The target was the bacterial copper chaperone CopZ.

Target sequence: MESVSINVQGMSCGHCVSAVEGSVSKLSGVSSVKVDLGANLVEVTFDKEAVSLEKIKAEIEEQGYDVVA

Starting antibody Fv, numbered sequentially along each chain: VH: QVQLVQSGAEVKKPGASVKVSCKGSGYTFTDYFMHWVRQAPGQRLEWIGEIDPEDGEPRYNQKFKGRVTLTVDISASTAYMELSSLRSEDTAVYYCARYNSDDPSYDIWGQGTLVTVSS VL: DVVMTQSPLSLPVTPGEPASISCRSSQSLVNKKGENYLNWYLQKPGQSPQLLIYGASNRASGVPDRFSGSGSGTDFTLKISRVEAEDVGVYYCMQMWFFPGTFGQGTKVEIK

Here is the predicted structure of the unmutated complex.
């Protein structure tokens, strides 16, 4: 299991939290996801043998938010 | 027609609490987050907080830390905002507004509730 | 918080003439896809705000085509091609890209 903090812009309200946590948590291999709106962060714990970080970032962007390097 | 109807004006003394209601009609109440915004005389519109009516989970502006409570009654299609420990600076018109997540915006607003706090 | 700055703050107009309102954001509101998270609201005298423009340039349902929004990133404009008496009120821009969403000071449009 690996844990990462992903910098994300565009999460302007609680609907954004529900959208990101809901969609990312459904990815096979993700064990937890937590949005911190005040910090512009998405905290993810996942099995890198089951899902790539790139797929997690793509899912966040699919919800309409920008992953920042 | 989609409509948000708020409770009437309130006059309160400092230290009291006020509870404002916002009844939604013409749409599925649980499909849209409800936001609360206020406007004090001569001031900008200010975000107070939001609530997901589906699960009742609120989120608040830190400025109001501990003084605001947002709730919903799904069976009545009604959202409530309670503001405690009122100060004269809390004199404002309080609005509920429906959040449209498809086109991020407040597409429907309540008529506003004037809360006056005076000694 | 992201600061939204409108100009002018007061805009006296003659009916039939155009009007233009500027809104500047302290941070860019455009996403990687080129979408801007900037709204315009009109608060007519004695009324609650009403949505005019979302996404910088899209008119809300029922809004006349004399209203148009433009701009990207940090600089945005609302234009009224021919002001009518019913257009008086206070116009607000609002950003919804950063938490919390924030409003401009308002621009009061009135008939001179």
């Amino acid at each position: 299991m690996e844990s990462v903090s992903i910098n994300v812009q565009g999460m302007s309200c609680g609907h954004c939290v529900s959208a990101v946590e809901g969609s990312v948590s459904k990815l096979s291999g993700v064990s937890s996801v937590k949005v911190d709106l005040g910090a512009n962060l998405v905290e993810v714990t996942f099995d890198k043998e089951a899902v790539s970080l790139e797929k997690i970032k793509a899912e966040i962007e699919e919800q309409g938010y920008d992953v920042v390097a | 027609q989609v409509q948000l109807v708020q409770s009437g004006a309130e006059v309160k003394k400092p230290g009291a609490s006020v509870k404002v209601s916002c009844k939604g009609s013409g749409y599925t109440f649980t499909d849209y987050f409800m936001h609360w915004v206020r406007q004090a005389p001569g001031q900008r519109l200010e975000w107070i907080g939001e609530i997901d009516p589906e699960d009742g989970e609120p989120r608040y502006n830190q400025k109001f830390k501990g003084r605001v409570t947002l709730t919903v009654d799904i069976s009545a299609s009604t959202a409530y905002m309670e503001l405690s420990s009122l100060r004269s600076e809390d004199t404002a018109v309080y609005y509920c507004a429906r959040y449209n997540s498809d086109d991020p915006s407040y597409d429907i607003w309540g008529q506003g509730t004037l809360v006056t706090v005076s000694s | 918080d992201v600061v939204m700055t409108q100009s002018p703050l007061s805009l006296p107009v003659t009916p039939g003439e155009p009007a233009s309102i500027s809104c500047r954001s302290s941070q860019s509101l455009v996403n990687k896809k080129g979408e801007n998270y900037l709204n315009w609201y009109l608060q007519k005298p004695g009324q609650s705000p009403q949505l005019l423009i979302y996404g910088a340039s899209n008119r809300a349902s029922g809004v006349p085509d004399r209203f148009s929004g433009s701009g990207s990133g940090t600089d945005f404009t609302l234009k009224i091609s021919r002001v009518e008496a019913e257009d008086v009120g206070v116009y607000y821009c609002m950003q919804m890209w950063f938490f919390p969403g924030t409003f401009g000071q308002g621009t009061k449009v009135e008939i001179k």

The structures and binding effects here are model predictions, so experiments might show something different.

## Mutant 1: heavy-chain Y99I

The predicted grip of the heavy-chain Y99I mutant on the target neither tightened nor loosened. In CDR-H3, tyrosine had rested against target C13 and H15, whereas the smaller isoleucine only grazed them, suggesting that the ring added little. The starting design remained the reference, the best design so far.

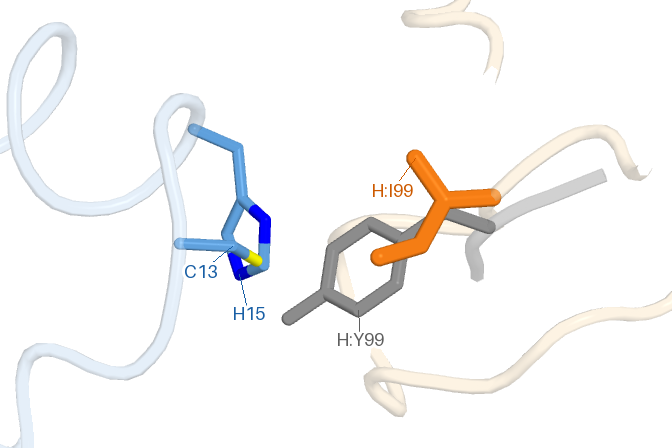
Heavy-chain Y99I, with the old side chain in gray, the new one in orange, and target C13 and H15 in blue. Throughout, dashed lines are the polar contacts of just the one model drawn; the text counts only contacts that most of the models share.

## Mutant 2: heavy-chain D52S

The heavy-chain D52S mutant was set against the reference, and its computed binding was about the same. This CDR-H2 aspartate had only brushed target S18, and serine made no lasting contact, so there was apparently little to lose. D52 stayed.

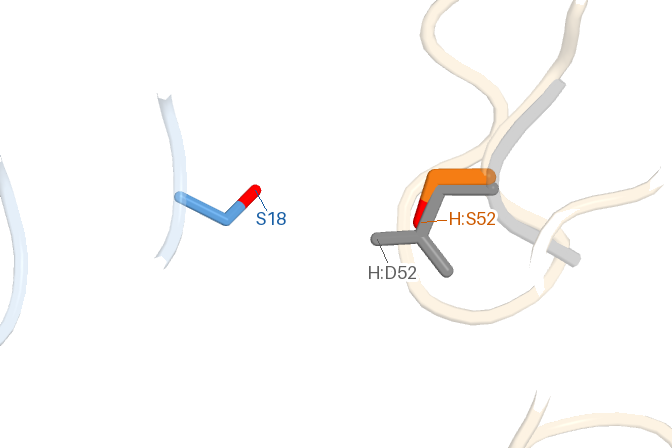
Heavy-chain D52S with target S18.

## Mutant 3: heavy-chain P104R

For the heavy-chain P104R mutant, the interface was predicted to bind better. Proline at this CDR-H3 position had made no consistent contact, while arginine hydrogen-bonded to the backbone of target G10. Its length and hydrogen-bond donors probably let it reach a previously unused partner. This mutant became the reference.

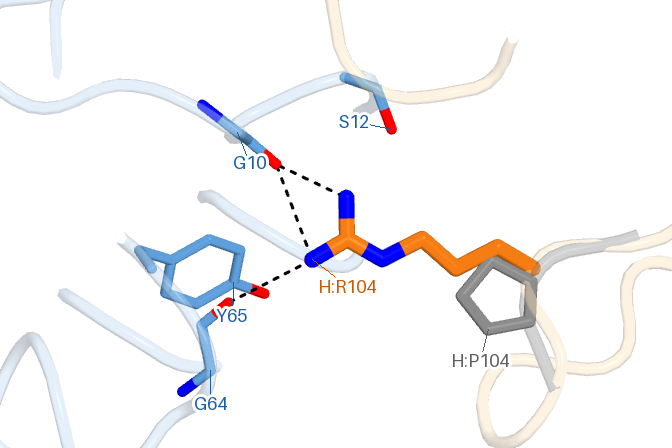
Heavy-chain P104R with target G10, S12, G64 and Y65.

## Mutant 4: light-chain F98A

Carrying light-chain F98A, the binder formed a modelled interaction that roughly matched that of the reference. The CDR-L3 phenylalanine had skimmed target S12, and alanine lightly touched M11 and S12. The ring seemed dispensable, but the reference was unchanged.

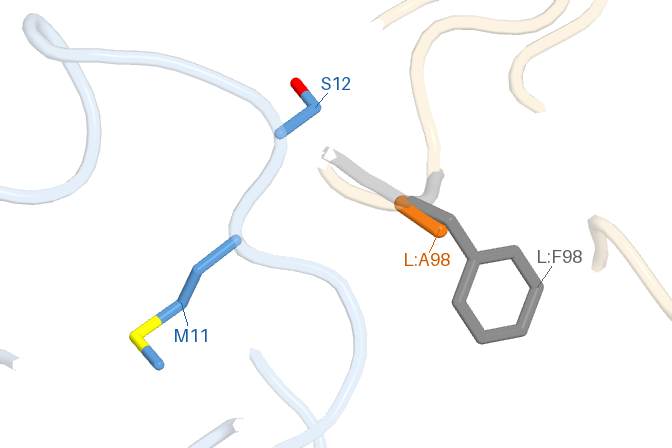
Light-chain F98A with target M11 and S12.

## Mutant 5: light-chain F98I

The predicted effect of light-chain F98I on binding was detrimental. Both residues only grazed target S12, so the contacts did not explain the loss. Isoleucine branches close to the backbone, which may have suited the loop poorly. The substitution was dropped.

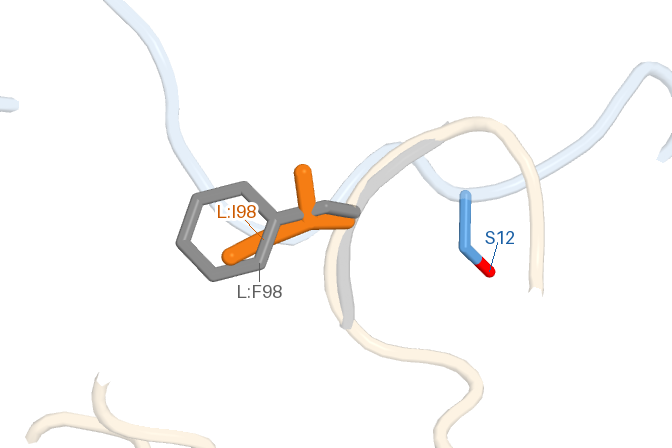
Light-chain F98I with target S12.

## Mutant 6: heavy-chain R104N

With heavy-chain R104N, the modelled grip on the target loosened. The shorter, neutral asparagine lost the hydrogen bond to the target G10 backbone and found no stable partner. Elsewhere, heavy-chain R59 gained packing against target G14 and light-chain N31 bonded to the target G64 backbone, apparently without making up the loss. R104 was retained.

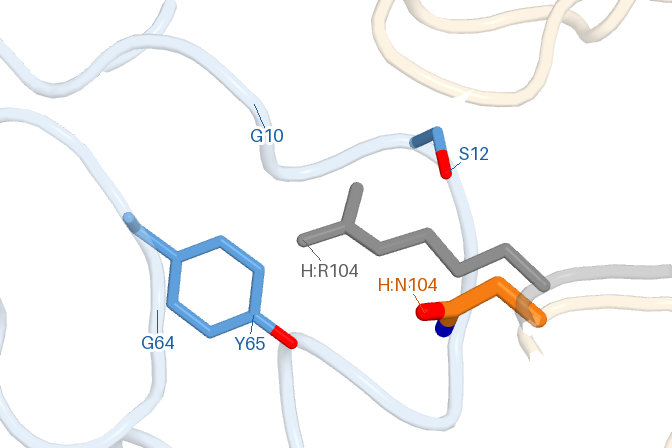
Heavy-chain R104N with target G10, S12, G64 and Y65.

## Mutant 7: heavy-chain Y99I/S101P, light-chain F98A

Heavy-chain Y99I/S101P with light-chain F98A was compared with the reference, and its predicted binding was superior. Heavy-chain I99 gave up tyrosine's packing on target C13 and H15, keeping a faint touch on C13. Heavy-chain P101 lost serine's hydrogen bond to target H15 but still lay against it. Light-chain A98 brushed target M11 as well as S12, and light-chain N31 gained a hydrogen bond to the target G64 backbone.

Proline may have stiffened CDR-H3 in a useful shape. However, although the other two substitutions had been neutral singly, S101P was never tested alone, so the gain belonged to the combination. All three entered the reference.

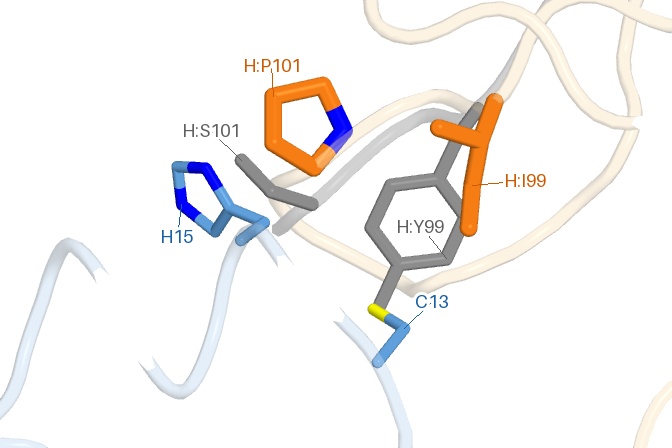
Heavy-chain Y99I/S101P with target C13 and H15.

## Mutant 8: heavy-chain E50S, light-chain N31V/F99L

With heavy-chain E50S and light-chain N31V/F99L, the interface was predicted to bind far worse. Heavy-chain E50 had pressed against target C13 and hydrogen-bonded to the G14 backbone. Light-chain N31 had bonded to the target G64 backbone, which valine's side chain cannot do, and light-chain F99 had covered target S12 and L37. The mutant could not be placed reliably on the target, and no single substitution could be blamed. All were discarded.

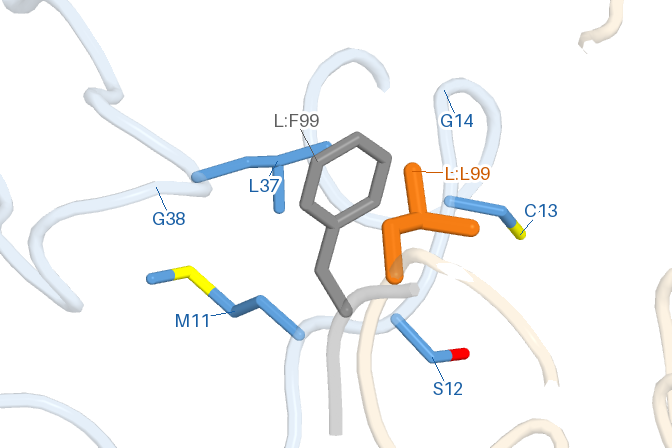
Light-chain F99L, laid onto the earlier design's pose, with target S12, L37 and nearby residues.

## Mutant 9: light-chain F99R

Carrying light-chain F99R, the binder was expected to interact far more weakly than the reference did. A flexible, charged side chain replaced the CDR-L3 ring that had lain against target S12 and L37, probably a poor match for the nonpolar leucine. The new contacts were unknown because no dependable binding arrangement emerged. F99 was kept.

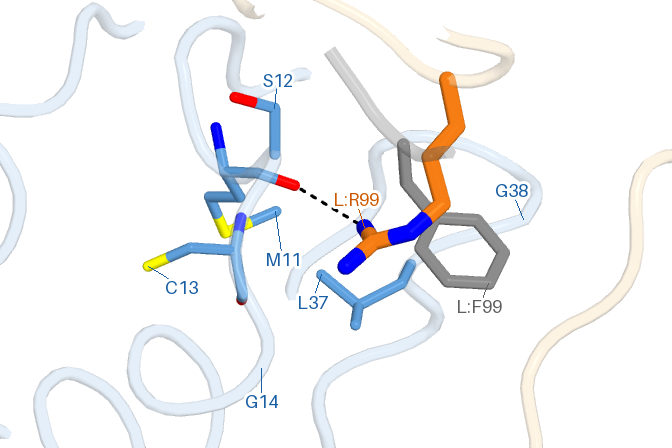
Light-chain F99R with target M11 through G14, L37 and G38.

## Mutant 10: heavy-chain R59F/R104K, light-chain W97Y

The computed effect of heavy-chain R59F/R104K with light-chain W97Y was strongly detrimental. Heavy-chain F59 kept arginine's contact with target L37 and added G14 and V17. Heavy-chain R104 had by now bonded to both target S12 and the G10 backbone, but lysine held only S12. Light-chain Y97 still lay against target Q9 and G10 and traded packing on D66 for a hydrogen bond, while light-chain N31 lost its bond to target G64.

The lost backbone bonds may have outweighed the added contacts, though the substitutions' effects could not be separated. None was carried forward.

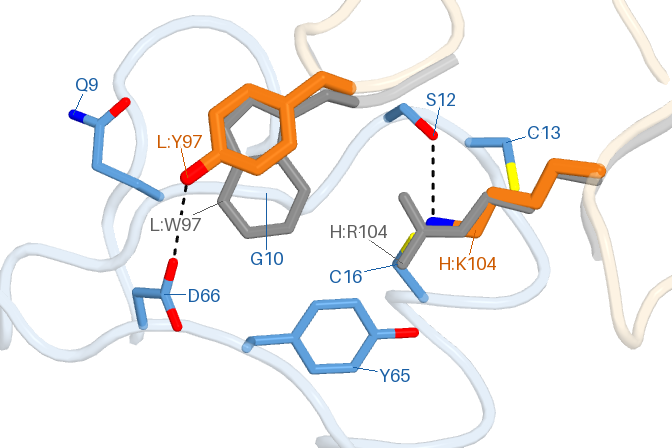
Light-chain W97Y and heavy-chain R104K with target residues including Q9, G10, S12 and D66.

## Mutant 11: heavy-chain H35A/P101Q, light-chain G101L

With heavy-chain H35A/P101Q and light-chain G101L, the predicted grip loosened greatly. Previously, heavy-chain H35 had grazed target C13, heavy-chain P101 had rested on target H15, and light-chain G101 had brushed target S12. The mutant's placement was too uncertain to assign contacts. Lost proline rigidity or crowding by leucine were plausible causes, but neither was isolated. The reference stood.

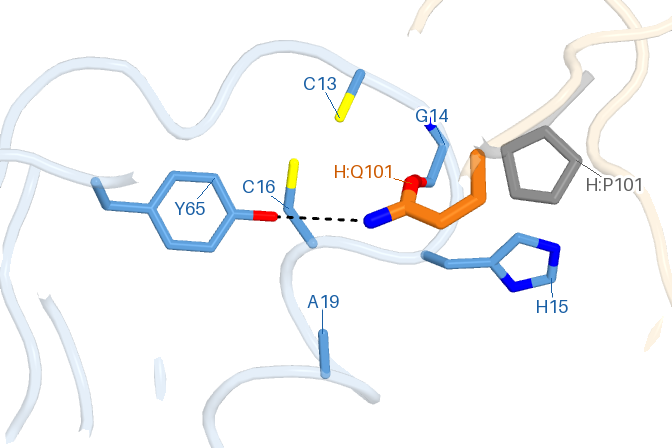
Heavy-chain P101Q with target C13 through C16, A19 and Y65.

## Mutant 12: light-chain A98W

Set against the reference, light-chain A98W was essentially indistinguishable in predicted binding. Tryptophan exchanged alanine's faint contacts with target M11 and S12 for packing against Q9, while light-chain N31 lost its bond to the target G64 backbone. Gain and loss may have cancelled, and A98 stayed.

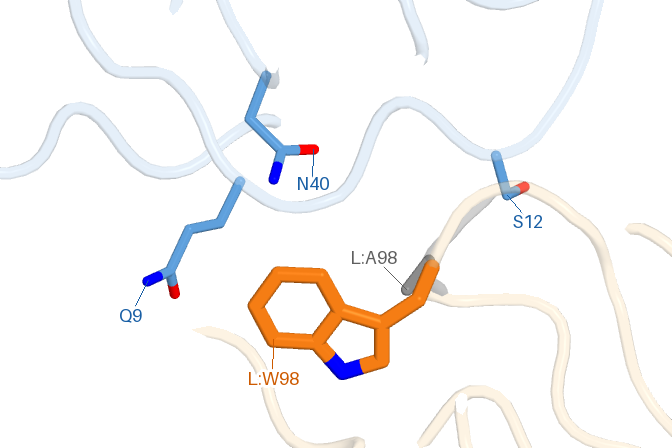
Light-chain A98W with target Q9, S12 and N40.

## Mutant 13: heavy-chain R59V

For heavy-chain R59V, the modelled interface bound worse. Both residues at this CDR-H2 position sat against target L37, so the contacts offered no explanation. Arginine's reach or charge may have mattered, and it was retained.

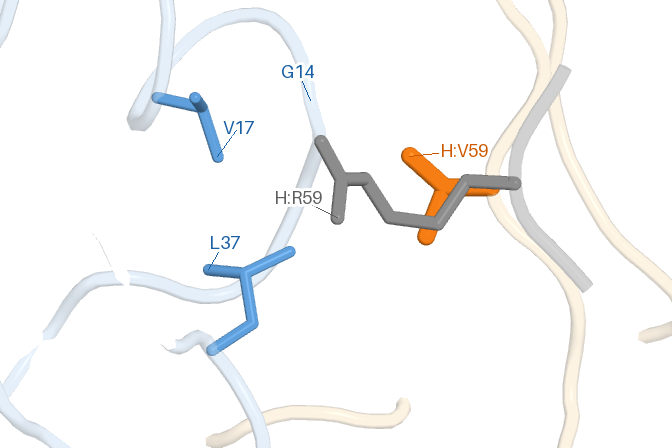
Heavy-chain R59V with target G14, V17 and L37.

## Mutant 14: light-chain K32Y

Carrying light-chain K32Y, the binder formed a far weaker predicted interaction than the reference. The CDR-L1 lysine had lain along target E61 and D66, forming a salt bridge with E61 and a hydrogen bond to the V67 backbone. Tyrosine preserved the bond from its own backbone to target D66, packed against E61 and G64, and bonded to the E61 backbone, but lost the salt bridge and the V67 bond. This acidic patch probably favored a positive charge, and K32 was kept.

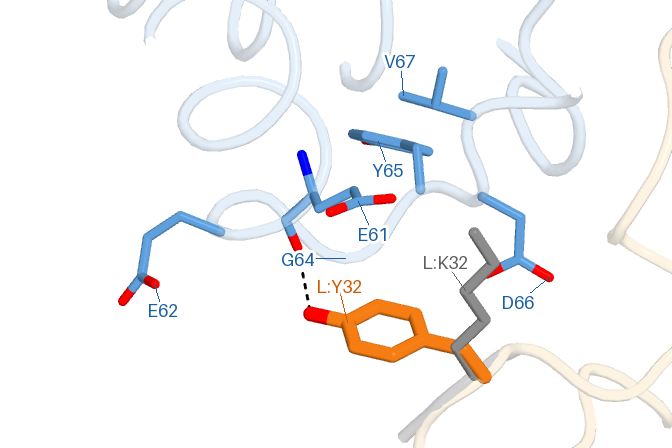
Light-chain K32Y with target E61, E62 and G64 through V67.

## Mutant 15: heavy-chain H35V

The predicted effect of heavy-chain H35V was neutral. Valine lost the CDR-H1 histidine's marginal contact with target C13. Meanwhile, heavy-chain I99 settled against target C13 and H15 and bonded to H15 through its own backbone. These extra contacts brought no evident benefit, and H35 remained.

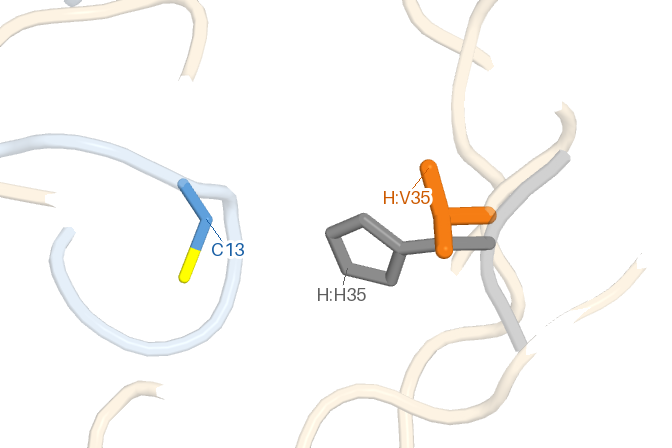
Heavy-chain H35V with target C13.

## Mutant 16: light-chain W97F

With light-chain W97F, the computed grip on the target tightened. In CDR-L3, phenylalanine kept tryptophan's packing against target Q9 and G10, gave up D66, and formed a backbone-to-backbone hydrogen bond with target M11. The smaller ring may have let the loop sit more favorably against the target's backbone. This mutant became the reference.

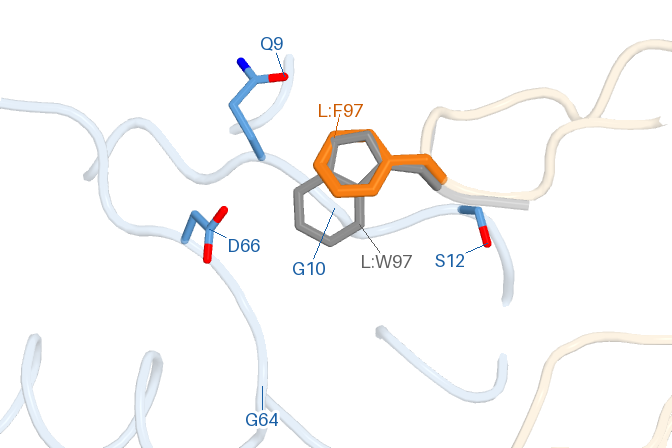
Light-chain W97F with target Q9, G10, S12, G64 and D66.

## The final design and what CopZ favored

The best design was mutant 16, carrying heavy-chain Y99I/S101P/P104R and light-chain W97F/F98A. Its predicted binding was far better than the starting design's, and its interface was modelled with confidence.

Final sequence: VH: QVQLVQSGAEVKKPGASVKVSCKGSGYTFTDYFMHWVRQAPGQRLEWIGEIDPEDGEPRYNQKFKGRVTLTVDISASTAYMELSSLRSEDTAVYYCARINPDDRSYDIWGQGTLVTVSS VL: DVVMTQSPLSLPVTPGEPASISCRSSQSLVNKKGENYLNWYLQKPGQSPQLLIYGASNRASGVPDRFSGSGSGTDFTLKISRVEAEDVGVYYCMQMFAFPGTFGQGTKVEIK

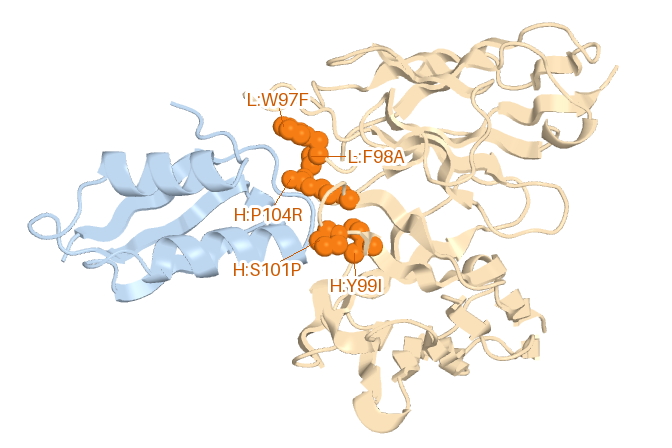
The final complex, with the target in pale blue, the binder in pale orange, and side chains that differ from the start as orange spheres.

The predictions favored long, positive side chains at two sites: lysine at light-chain 32, beside acidic target E61 and D66, and arginine at heavy-chain 104, reaching target G10 and S12. They favored phenylalanine at light-chain 97, against target Q9 and G10, and at light-chain 99, against target S12 and L37. Arginine was preferred to valine at heavy-chain 59, also beside target L37. Heavy-chain F33, E50 and P101 covered target C13 through H15, although their individual contributions were not isolated.

Heavy-chain 35, 52 and 99 tolerated the smaller residues tried singly, and light-chain 98 accepted alanine or an aromatic ring but not isoleucine. Above all, the predictions argued against removing the charge at light-chain 32, introducing one at light-chain 99, shortening heavy-chain R104, or assuming that extra contacts mean tighter binding.